# Reading an antibody interface on a MazG family protein

A tryptophan, the only one in its chain, sits on a largely helical surface among charged side chains and leucines. This surface is the site considered here, and it belongs to a MazG nucleotide pyrophosphohydrolase family protein from Rhizobiaceae. The binder is an antibody Fv, a pair of heavy-chain and light-chain variable domains.

Target sequence: MSTISLRDLAAPECEALLEKLALTLERNADWAATEGDDELEALMRVVGSGILSVAHDLAAADIFLVEDVAARAVSLITTFHVKYPHYPIGPNLH

Starting design: VH: QITLKESGPTLVKPTQTLTLTCTVSGFSVSTYLVHWIRQPPGKALEWLGVIFDTGHASYNAAFMSRLTITKDNSKNQVVLTMNNMDPVDTATYYCARLSGWPSSSFYWGQGTLVTVSS VL: DIQMTQSPSSLSASVGDRVTITCKASQDIDAFLAWYQQKPGKAPKLLIYDASNRATGVPDRFSGSGYGTDFTFTISSLQPEDIATYFCQQDDFVPFTFGQGTKLEIK

Backbone model:
């Protein structure tokens, strides 16, 4: 269980991390769709939308909510990699 | 068939605001991300920003003080607005879908050259 | 921002030659690197995505390899129609960034 602390990051750095998580979820959701995994696809897109909502109004966000949403994203990305361990990794690293 | 097409003025005076419209066919901007990229003559491509399917936009920090990307899902259009244009902003402007899977379905518009001069 | 350093900046080779272009990222980008071909007046054409996968319809003489920070693009047997500028691009972190390009010419 990963705990992510974002409160030590400057706002631009925090926004960039949240946007990277959203981009990762979108790529993984596209892959899940090609596998016919509709439930995982939908979940990753919903979590990605939640991250972007927080990133959009970061100054008004509750920092504990921000960290909780980021942790949910990391957990979901981990779940995806367990299920599809070869995507999008180069040879011999997974 | 997937297409993106940039439209708008080809000549802009310094200090004016540039508005470009990307009209998309063959996929929905409510589902896929759309990027804006530009290329000054003879130079490398520069990523300007992206608008997510949700309407959130992310910008290159070098341009974010004068750049806005919006979309209209009902018209399937993405709009780039760049304030305070300068001759160094002369470039070909592209909109693109850069989603990488299943077959790296990267689709670029044909581009539109925007010249900024007096 | 992730800087992409591409080498060489220009290259002259004969038809049938093996051509190699390299790209270095200023930080680890896993395999999130693409290679493009661009001819004058045209939009970039994707050749390689995720460092090593050929895009649909791309001839098998084009290949890519690498992981982390060091990436290589290869044309196994140069053809006359391969005259173009070639760019790498990282799509791991925004802002997405591009190499400065390699202009490829035929001797």
């Amino acid at each position: 269980m990963s705990t992510i602390s974002l409160r030590d990051l400057a706002a631009p750095e925090c926004e960039a991390l949240l946007e990277k998580l959203a981009l990762t979820l979108e790529r993984n959701a596209d892959w899940a769709a090609t596998e016919g995994d509709d439930e995982l696809e939908a979940l990753m897109r919903v979590v990605g939308s939640g991250i972007l909502s927080v990133a959009h109004d970061l100054a008004a966000a509750d920092i504990f909510l921000v960290e909780d949403v980021a942790a949910r994203a990391v957990s979901l990305i981990t779940t995806f990699h367990v299920k599809y361990p070869h995507y999008p990794i180069g040879p011999n690293l997974h | 068939q997937i297409t993106l097409k940039e439209s708008g003025p080809t000549l802009v005076k310094p200090t004016q605001t540039l508005t470009l419209t990307c009209t998309v066919s063959g996929f929905s901007v409510s589902t896929y991300l759309v990027h804006w990229i530009r290329q000054p003559p003879g130079k490398a491509l520069e990523w300007l920003g992206v608008i997510f399917d949700t309407g959130h936009a992310s910008y290159n920090a070098a341009f974010m003080s004068r750049l806005t990307i919006t979309k209209d899902n009902s018209k399937n259009q993405v709009v780039l607005t760049m304030n305070n244009m300068d001759p160094v902003d002369t470039a070909t402007y592209y909109c693109a879908r850069l989603s990488g899977w299943p077959s790296s379905s990267f689709y670029w518009g044909q581009g539109t050259l925007v010249t900024v001069s007096s | 921002d992730i800087q992409m350093t591409q080498s060489p900046s220009s290259l002259s080779a004969s038809v049938g030659d093996r051509v190699t272009i390299t790209c270095k990222a200023s930080q680890d980008i896993d395999a999130f690197l693409a290679w493009y071909q661009q001819k004058p007046g045209k939009a970039p054409k994707l050749l390689i995505y995720d460092a090593s996968n050929r895009a649909t319809g791309v001839p098998d003489r084009f290949s890519g390899s690498g992981y982390g920070t060091d990436f290589t693009f290869t044309i196994s047997s140069l053809q006359p129609e391969d005259i173009a500028t070639y760019f790498c691009q990282q799509d791991d972190f925004v802002p997405f960034t591009f190499g400065q390009g390699t202009k490829l010419e035929i001797k």

All structures and binding outcomes here are computed, not measured. Residues are numbered sequentially along each chain, without an antibody numbering scheme. Each step modifies the reference, meaning the best design so far, and is compared with it.

## Step 1: Heavy-chain position 32

Heavy-chain p.Tyr32Arg is predicted to improve binding and becomes the reference. The starting design cannot be placed reliably on the target, so the contacts of this CDR-H1 tyrosine are unknown. The arginine lies near target Arg45. Like charges ordinarily repel, so this contact does not explain the gain.

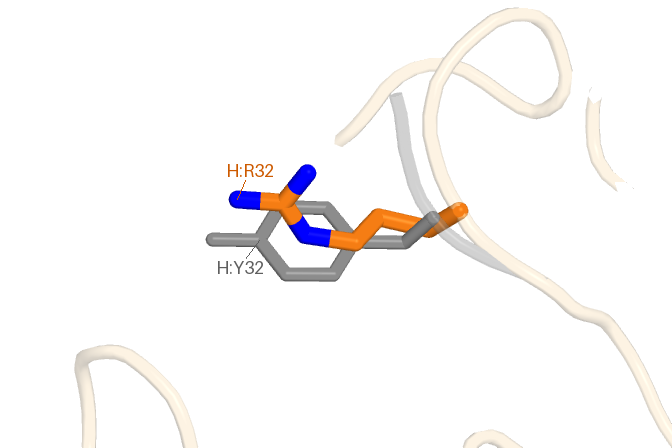
Heavy-chain p.Tyr32Arg, with no target residue near enough to draw; close-ups show the old side chain in gray, the new one in orange and any target residues in blue. Here and below, any dashes link polar atoms that lie close in one sampled model; a bond that most other predictions lack is treated as absent in the text.

## Step 2: Heavy-chain position 56

Heavy-chain p.His56Gln is predicted to impair binding. The CDR-H2 histidine hydrogen-bonds to target Glu19 and rests against target Glu19, Leu52, Ala55 and His56. With glutamine, the model finds no dependable arrangement. An amide can still form hydrogen bonds, so the missing feature may be the flat ring. Histidine stays.

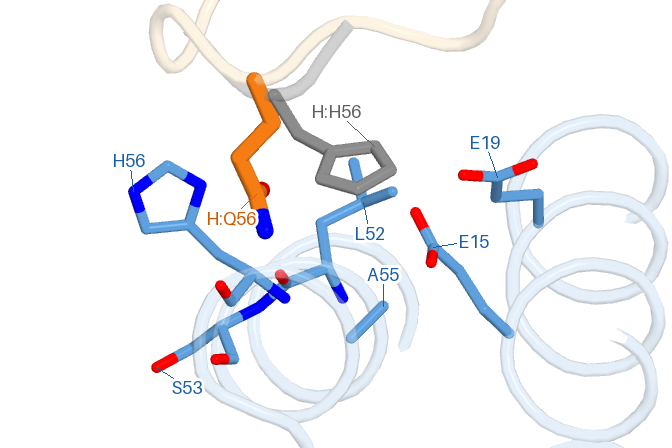
Heavy-chain p.His56Gln, overlaid on the earlier design's pose, with target Glu19, Leu52, Ala55 and His56.

## Step 3: Light-chain position 93

Light-chain p.Phe93Asp is predicted to improve binding and is carried forward. Both versions of this CDR-L3 residue lie against target Lys20, while neighboring light-chain Asp92 loses a backbone hydrogen bond to that lysine. A carboxylate plausibly suits the positive surroundings better than a phenyl ring, although the new residue forms no salt bridge.

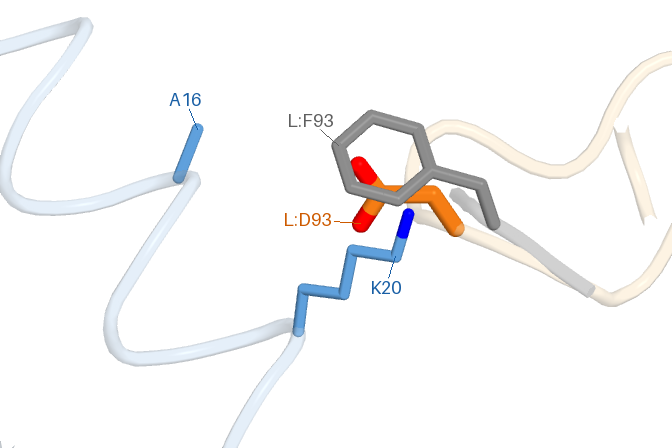
Light-chain p.Phe93Asp beside target Ala16 and Lys20.

## Step 4: Heavy-chain positions 52 and 58

Heavy-chain p.Phe52Leu + p.Ser58Asp is predicted to impair binding severely, and neither replacement is kept. In the reference's CDR-H2, Phe52 contacts target Leu23 and Leu52, and Ser58 hydrogen-bonds to target Glu19. The variant has no trustworthy placement. Leucine removes an aromatic surface and aspartate may repel the glutamate, but their effects cannot be separated.

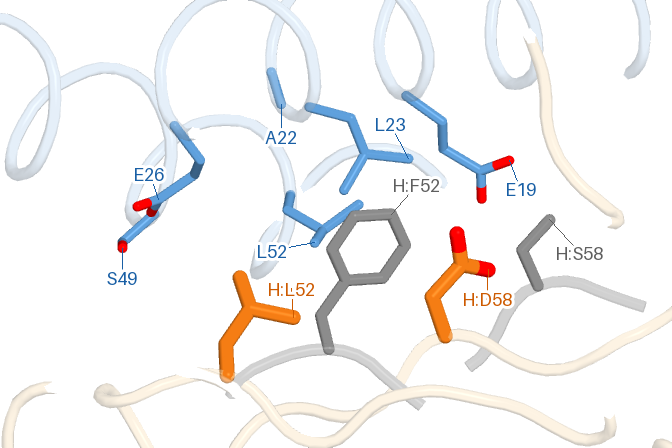
Heavy-chain p.Phe52Leu + p.Ser58Asp with target Glu19, Leu23, Glu26 and Leu52.

## Step 5: Light-chain position 94

Light-chain p.Val94Leu is predicted to improve binding, and the reference takes it up. The CDR-L3 valine only grazes target Leu23, whereas leucine settles against it. The longer side chain probably closes a gap between nonpolar surfaces, shielding more of both from water.

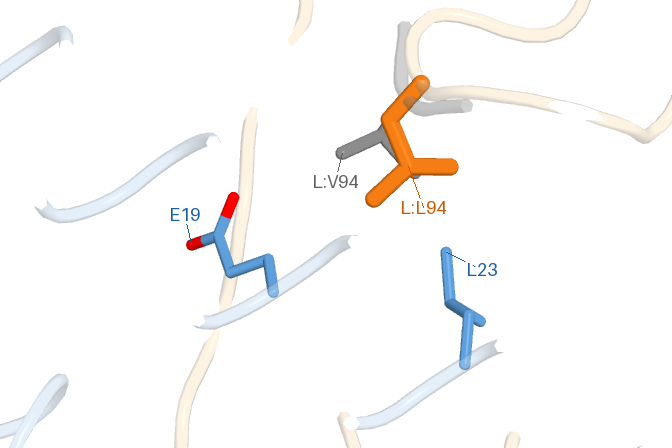
Light-chain p.Val94Leu next to target Glu19 and Leu23.

## Step 6: Heavy-chain positions 33 and 101

The pair heavy-chain p.Leu33Phe + p.Trp101Gly is predicted to improve binding, and both replacements enter the reference. In CDR-H1, leucine merely skims target Leu23 and Glu26; phenylalanine presses against both and reaches target Leu52. In CDR-H3, tryptophan covers target Asp30, Ala33 and Thr34, while glycine just brushes target Arg27 and Trp31.

The binder also shifts. Heavy-chain Arg32 now leans on target Arg45, heavy-chain Asp53 hydrogen-bonds to target Ser49, and heavy-chain Arg97 forms a salt bridge with target Asp30. Heavy-chain His56 stops packing against target Glu19 and Ala55. Removing bulk from one loop may let another sit closer, but the credit belongs to the pair.

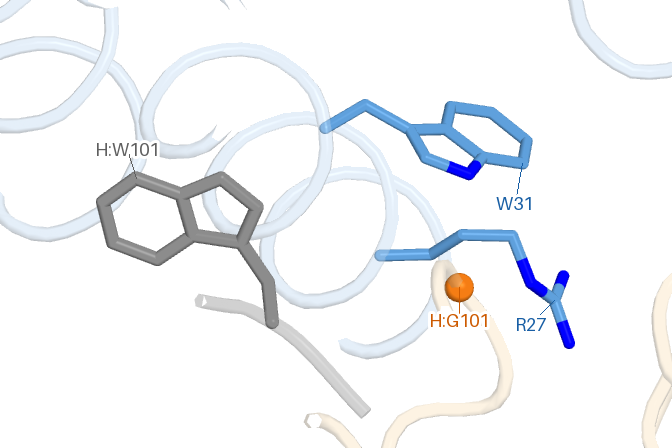
Heavy-chain p.Trp101Gly near target Arg27 and Trp31, with the old binder overlaid on the new pose.

## Step 7: Heavy-chain positions 99 and 102

Heavy-chain p.Ser99Leu + p.Pro102Arg is predicted to impair binding greatly, so the reference stands. In CDR-H3, Ser99 contacts target Glu26 and hydrogen-bonds to target Asp30; leucine, lacking a hydroxyl, meets target Leu23 instead. The proline lies against target Asp30, Trp31 and Thr34, whereas arginine contacts target Ala33 and Thr34 and forms a salt bridge with target Glu41.

Elsewhere, heavy-chain Gly100 loses its backbone hydrogen bond to target Arg27, and light-chain Phe32 comes away from target Trp31. The new salt bridge apparently cannot offset the combined disruption.

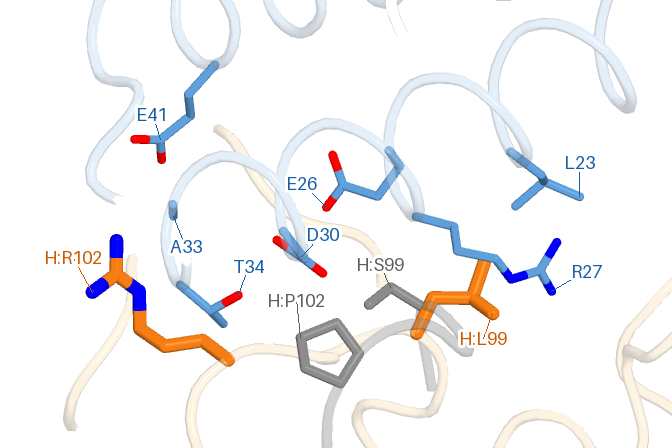
Heavy-chain p.Ser99Leu + p.Pro102Arg among target Leu23, Glu26, Asp30, Thr34 and Glu41, with the old binder overlaid on the new pose.

## Step 8: Heavy-chain position 101 and light-chain position 32

Heavy-chain p.Gly101Asn + light-chain p.Phe32His is predicted to impair binding and is set aside. The asparagine makes only glancing contact with target Asp30 and Thr34. In CDR-L1, phenylalanine nestles against target Arg27, Trp31 and Pro88, but the smaller, more polar histidine scarcely reaches Arg27. Hydrogen bonds from heavy-chain Gly100 to target Arg27 and heavy-chain Ser105 to target Asp30 also disappear. Lost aromatic packing may contribute, though either replacement could be responsible.

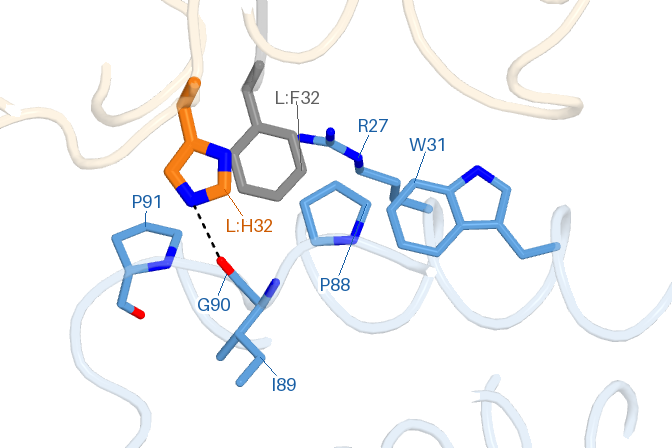
Light-chain p.Phe32His with target Arg27, Trp31 and Pro88.

## Step 9: Heavy-chain position 53

With heavy-chain p.Asp53Asn, predicted binding is about the same, and aspartate stays. Either CDR-H2 residue hydrogen-bonds to target Ser49, suggesting that the charge is dispensable. Meanwhile heavy-chain Arg32 gains salt bridges with target Glu26 and Asp30 as heavy-chain Arg97 loses its own with Asp30, an exchange with no evident net benefit.

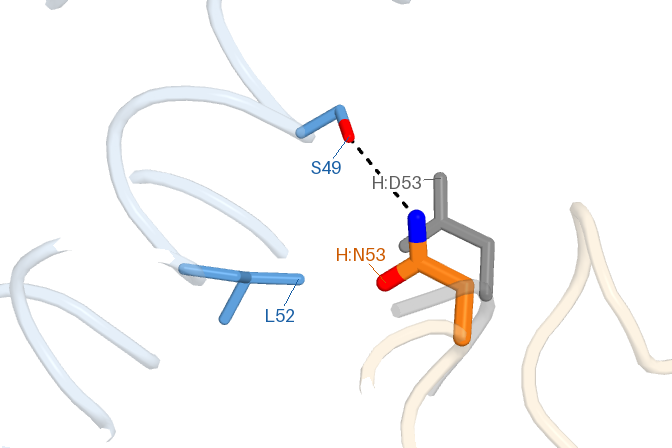
Heavy-chain p.Asp53Asn beside target Ser49 and Leu52.

## Step 10: Heavy-chain position 52

Heavy-chain p.Phe52Tyr leaves predicted binding essentially unchanged and is not adopted. In the current reference, phenylalanine touches target Glu19, Leu52 and His56. Tyrosine keeps the Glu19 and Leu52 contacts, while heavy-chain Ser105 loses its hydrogen bond to target Asp30. The shared aromatic ring seems to supply what this position needs.

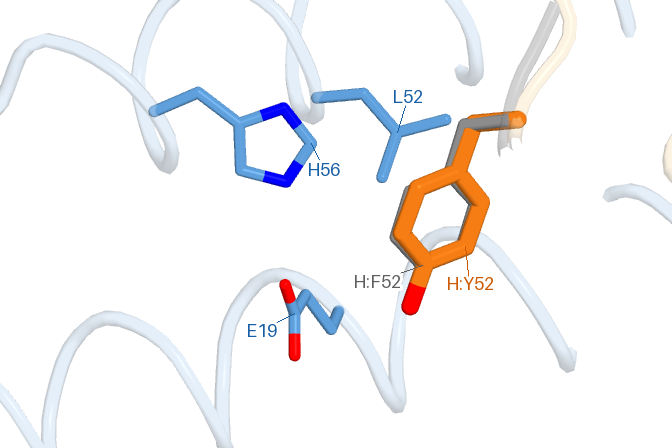
Heavy-chain p.Phe52Tyr with target Glu19, Leu52 and His56.

## Step 11: Heavy-chain position 102

Heavy-chain p.Pro102His is predicted to make little difference to binding, so proline remains. Histidine preserves the packing against target Trp31 and Thr34, though not Asp30. The backbone hydrogen bond from heavy-chain Gly100 to target Arg27 also goes, which suggests that its loss alone does not explain steps 7 and 8.

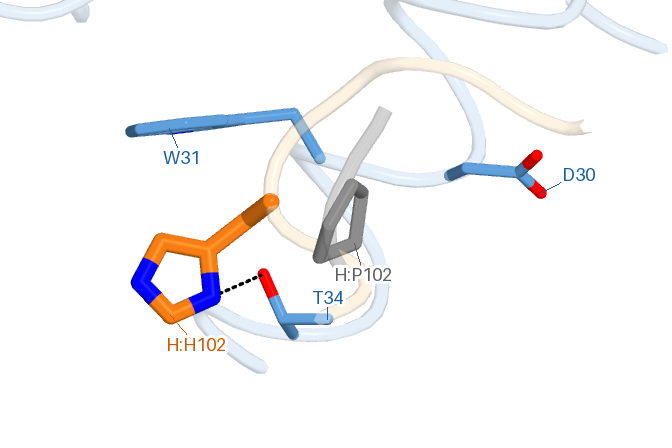
Heavy-chain p.Pro102His alongside target Asp30, Trp31 and Thr34.

## Step 12: Heavy-chain positions 56 and 99

The combination heavy-chain p.His56Tyr + p.Ser99Asp is predicted to impair binding and is dropped. Where histidine contacts only target His56, tyrosine adds target Glu19, Leu52 and Ala55, with a hydrogen bond to the glutamate. Aspartate, however, gives up serine's hydrogen bond to target Asp30 and puts a negative charge beside target Glu26. Heavy-chain Asp53 also loses its bond to target Ser49. Repulsion between the acids may outweigh the added packing.

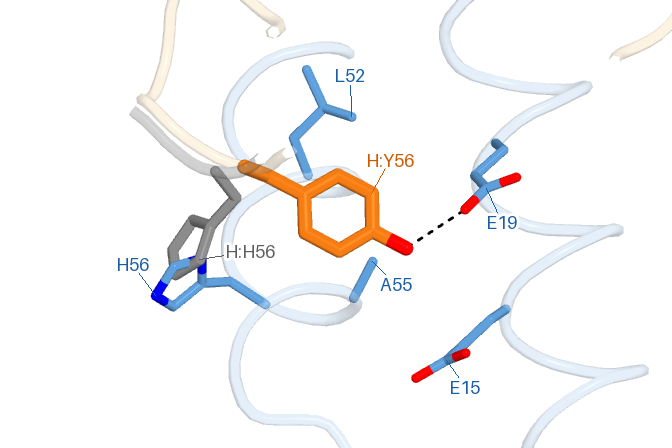
Heavy-chain p.His56Tyr with target Glu19, Leu52, Ala55 and His56.

## Step 13: Heavy-chain position 101

On its own, heavy-chain p.Gly101Asn is predicted to impair binding, and glycine is retained. Glycine lightly touches target Arg27 and Trp31, while asparagine finds no lasting partner. Hydrogen bonds appear elsewhere, but the salt bridge from heavy-chain Arg97 to target Asp30 is lost. That bridge also vanishes harmlessly in step 9, so the contacts give no clear explanation. Glycine may permit a loop shape that larger residues disfavor. The result also means that step 8 cannot be blamed simply on its light-chain replacement.

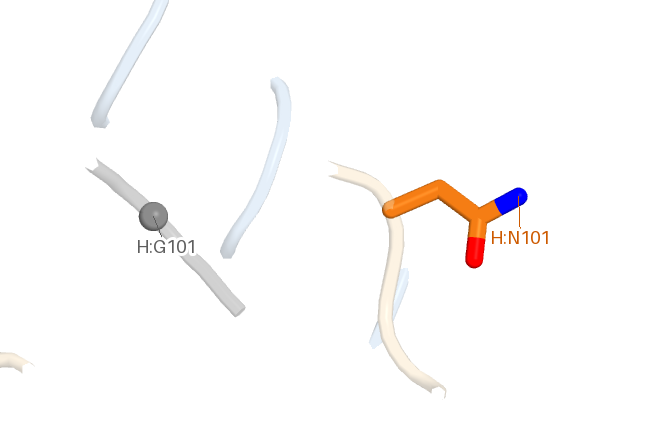
Heavy-chain p.Gly101Asn, with the old binder overlaid on the new pose and no target residue near enough to draw.

## Step 14: Heavy-chain positions 56 and 101

Heavy-chain p.His56Glu + p.Gly101Pro is predicted to impair binding, leaving the reference as it is. Glutamate keeps histidine's contact with target His56. Proline engages target Trp31 more fully than glycine, through packing and a backbone hydrogen bond, but heavy-chain Arg32 and Arg97 let go of target Arg45 and Asp30, respectively. A stiffer CDR-H3 or the missing ring in CDR-H2 could account for the result.

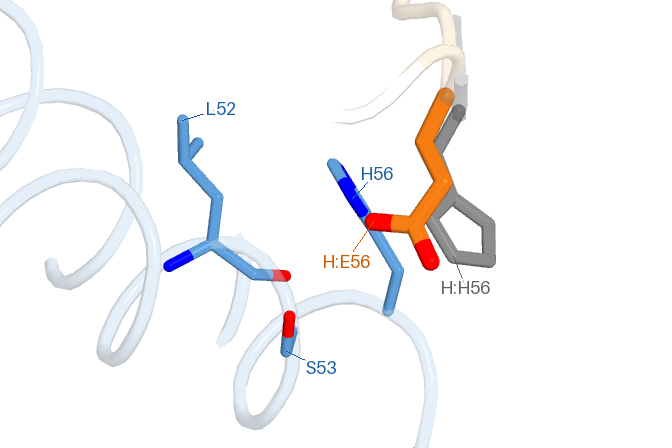
Heavy-chain p.His56Glu near target Leu52, Ser53 and His56.

## Step 15: Light-chain position 53

Predicted binding holds roughly steady with light-chain p.Asn53Ser, which is not carried forward. Neither residue at this CDR-L2 position makes persistent contact with the target. Exchanging small polar side chains here presumably gives the interface little to respond to.

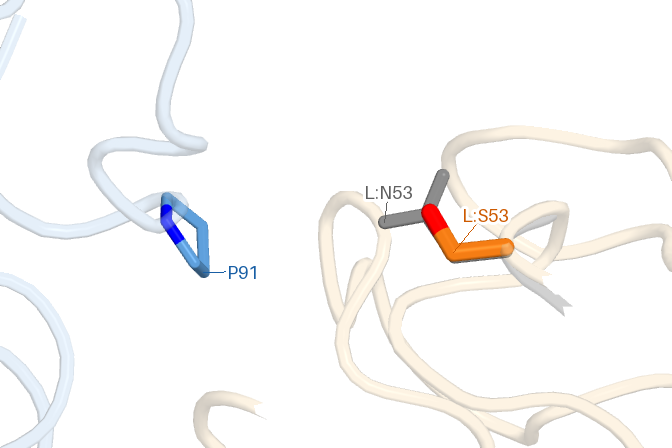
Light-chain p.Asn53Ser with target Pro91.

## Step 16: Heavy-chain positions 58 and 102

Heavy-chain p.Ser58Lys + p.Pro102Gly is predicted to leave binding much as it is, and the reference is unchanged. Lysine trades serine's hydrogen bond to target Glu19 for a salt bridge. Glycine surrenders proline's packing and only skims target Trp31. Elsewhere, light-chain Asp50 gains a hydrogen bond to target Tyr87, and heavy-chain Arg97 parts from target Asp30. Gains and losses may cancel, or both replacements may be nearly neutral.

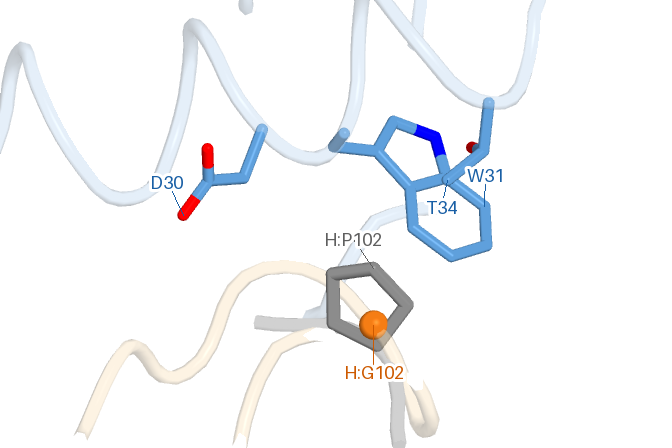
Heavy-chain p.Pro102Gly beside target Asp30, Trp31 and Thr34.

## Step 17: Heavy-chain position 56

Alone, heavy-chain p.His56Tyr has no appreciable predicted effect on binding, so histidine stays. Tyrosine maintains the contact with target His56 and adds a hydrogen bond to target Glu15. Either ring seems acceptable, which points to heavy-chain Asp99 as the likelier liability in step 12, although the tyrosine makes different contacts there.

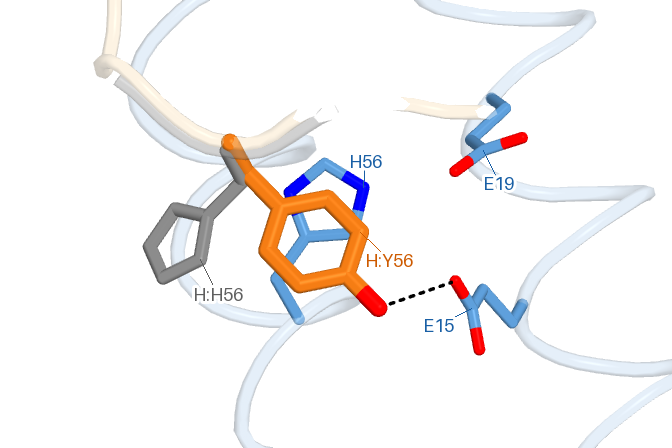
Heavy-chain p.His56Tyr with target Glu15, Glu19 and His56.

## Step 18: Heavy-chain position 52 and light-chain position 52

Heavy-chain p.Phe52Asp + light-chain p.Ser52Asn is predicted to impair binding sharply and is discarded. Of phenylalanine's partners, target Glu19, Leu52 and His56, aspartate keeps only Leu52. The binder moves, and heavy-chain Phe33 loses its packing against target Leu23 and Leu52. The light-chain position, in CDR-L2, has no stable contact before or after. The likelier cause is therefore the exchange of a ring for an acid beside nonpolar and acidic target residues, though no variant isolates it.

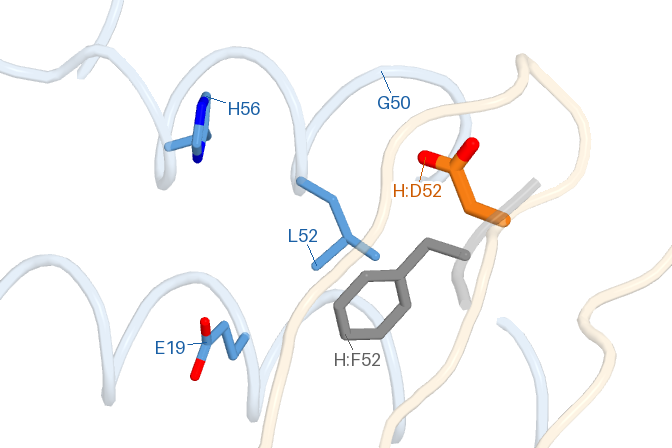
Heavy-chain p.Phe52Asp with target Glu19, Gly50, Leu52 and His56.

## What this target wants from a binder

The best design overall is the reference from step 6. It carries heavy-chain p.Tyr32Arg + p.Leu33Phe + p.Trp101Gly and light-chain p.Phe93Asp + p.Val94Leu. It is predicted to bind far better than the start, with a confidently modelled interface.

Final design: VH: QITLKESGPTLVKPTQTLTLTCTVSGFSVSTRFVHWIRQPPGKALEWLGVIFDTGHASYNAAFMSRLTITKDNSKNQVVLTMNNMDPVDTATYYCARLSGGPSSSFYWGQGTLVTVSS VL: DIQMTQSPSSLSASVGDRVTITCKASQDIDAFLAWYQQKPGKAPKLLIYDASNRATGVPDRFSGSGYGTDFTFTISSLQPEDIATYFCQQDDDLPFTFGQGTKLEIK

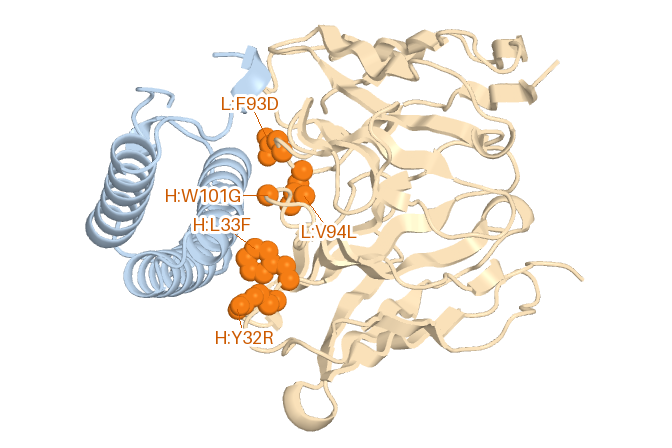
The whole final complex, with the target in pale blue, the binder in pale orange and side chains that differ from the start as orange spheres.

The predictions favor substantial nonpolar side chains over target Leu23 and Leu52: leucine at light-chain 94, phenylalanine or tyrosine at heavy-chain 52, and phenylalanine at heavy-chain 33, whose benefit is seen only together with glycine at heavy-chain 101. Light-chain Phe32 covers target Trp31 and Pro88, and histidine or tyrosine suits heavy-chain 56, opposite target His56.

Around this packing, the favored design mostly matches the target's polarity. Light-chain Asp91 pairs with target Arg27, and light-chain Asp92 and Asp93 meet target Lys20. Heavy-chain Arg97, Ser99 and Ser105 engage target Asp30, heavy-chain Ser58 bonds to target Glu19, and aspartate or asparagine at heavy-chain 53 serves target Ser49. Arginine is preferred to tyrosine at heavy-chain 32, for reasons the contacts leave open.

The predictions disfavor glutamine at heavy-chain 56 and asparagine in place of heavy-chain Gly101. Paired replacements also caution, less directly, against removing the ring at heavy-chain 52 or putting leucine or aspartate at heavy-chain 99. An added hydrogen bond or salt bridge does not reliably improve predicted binding, so each must be weighed against the packing and loop freedom given up for it.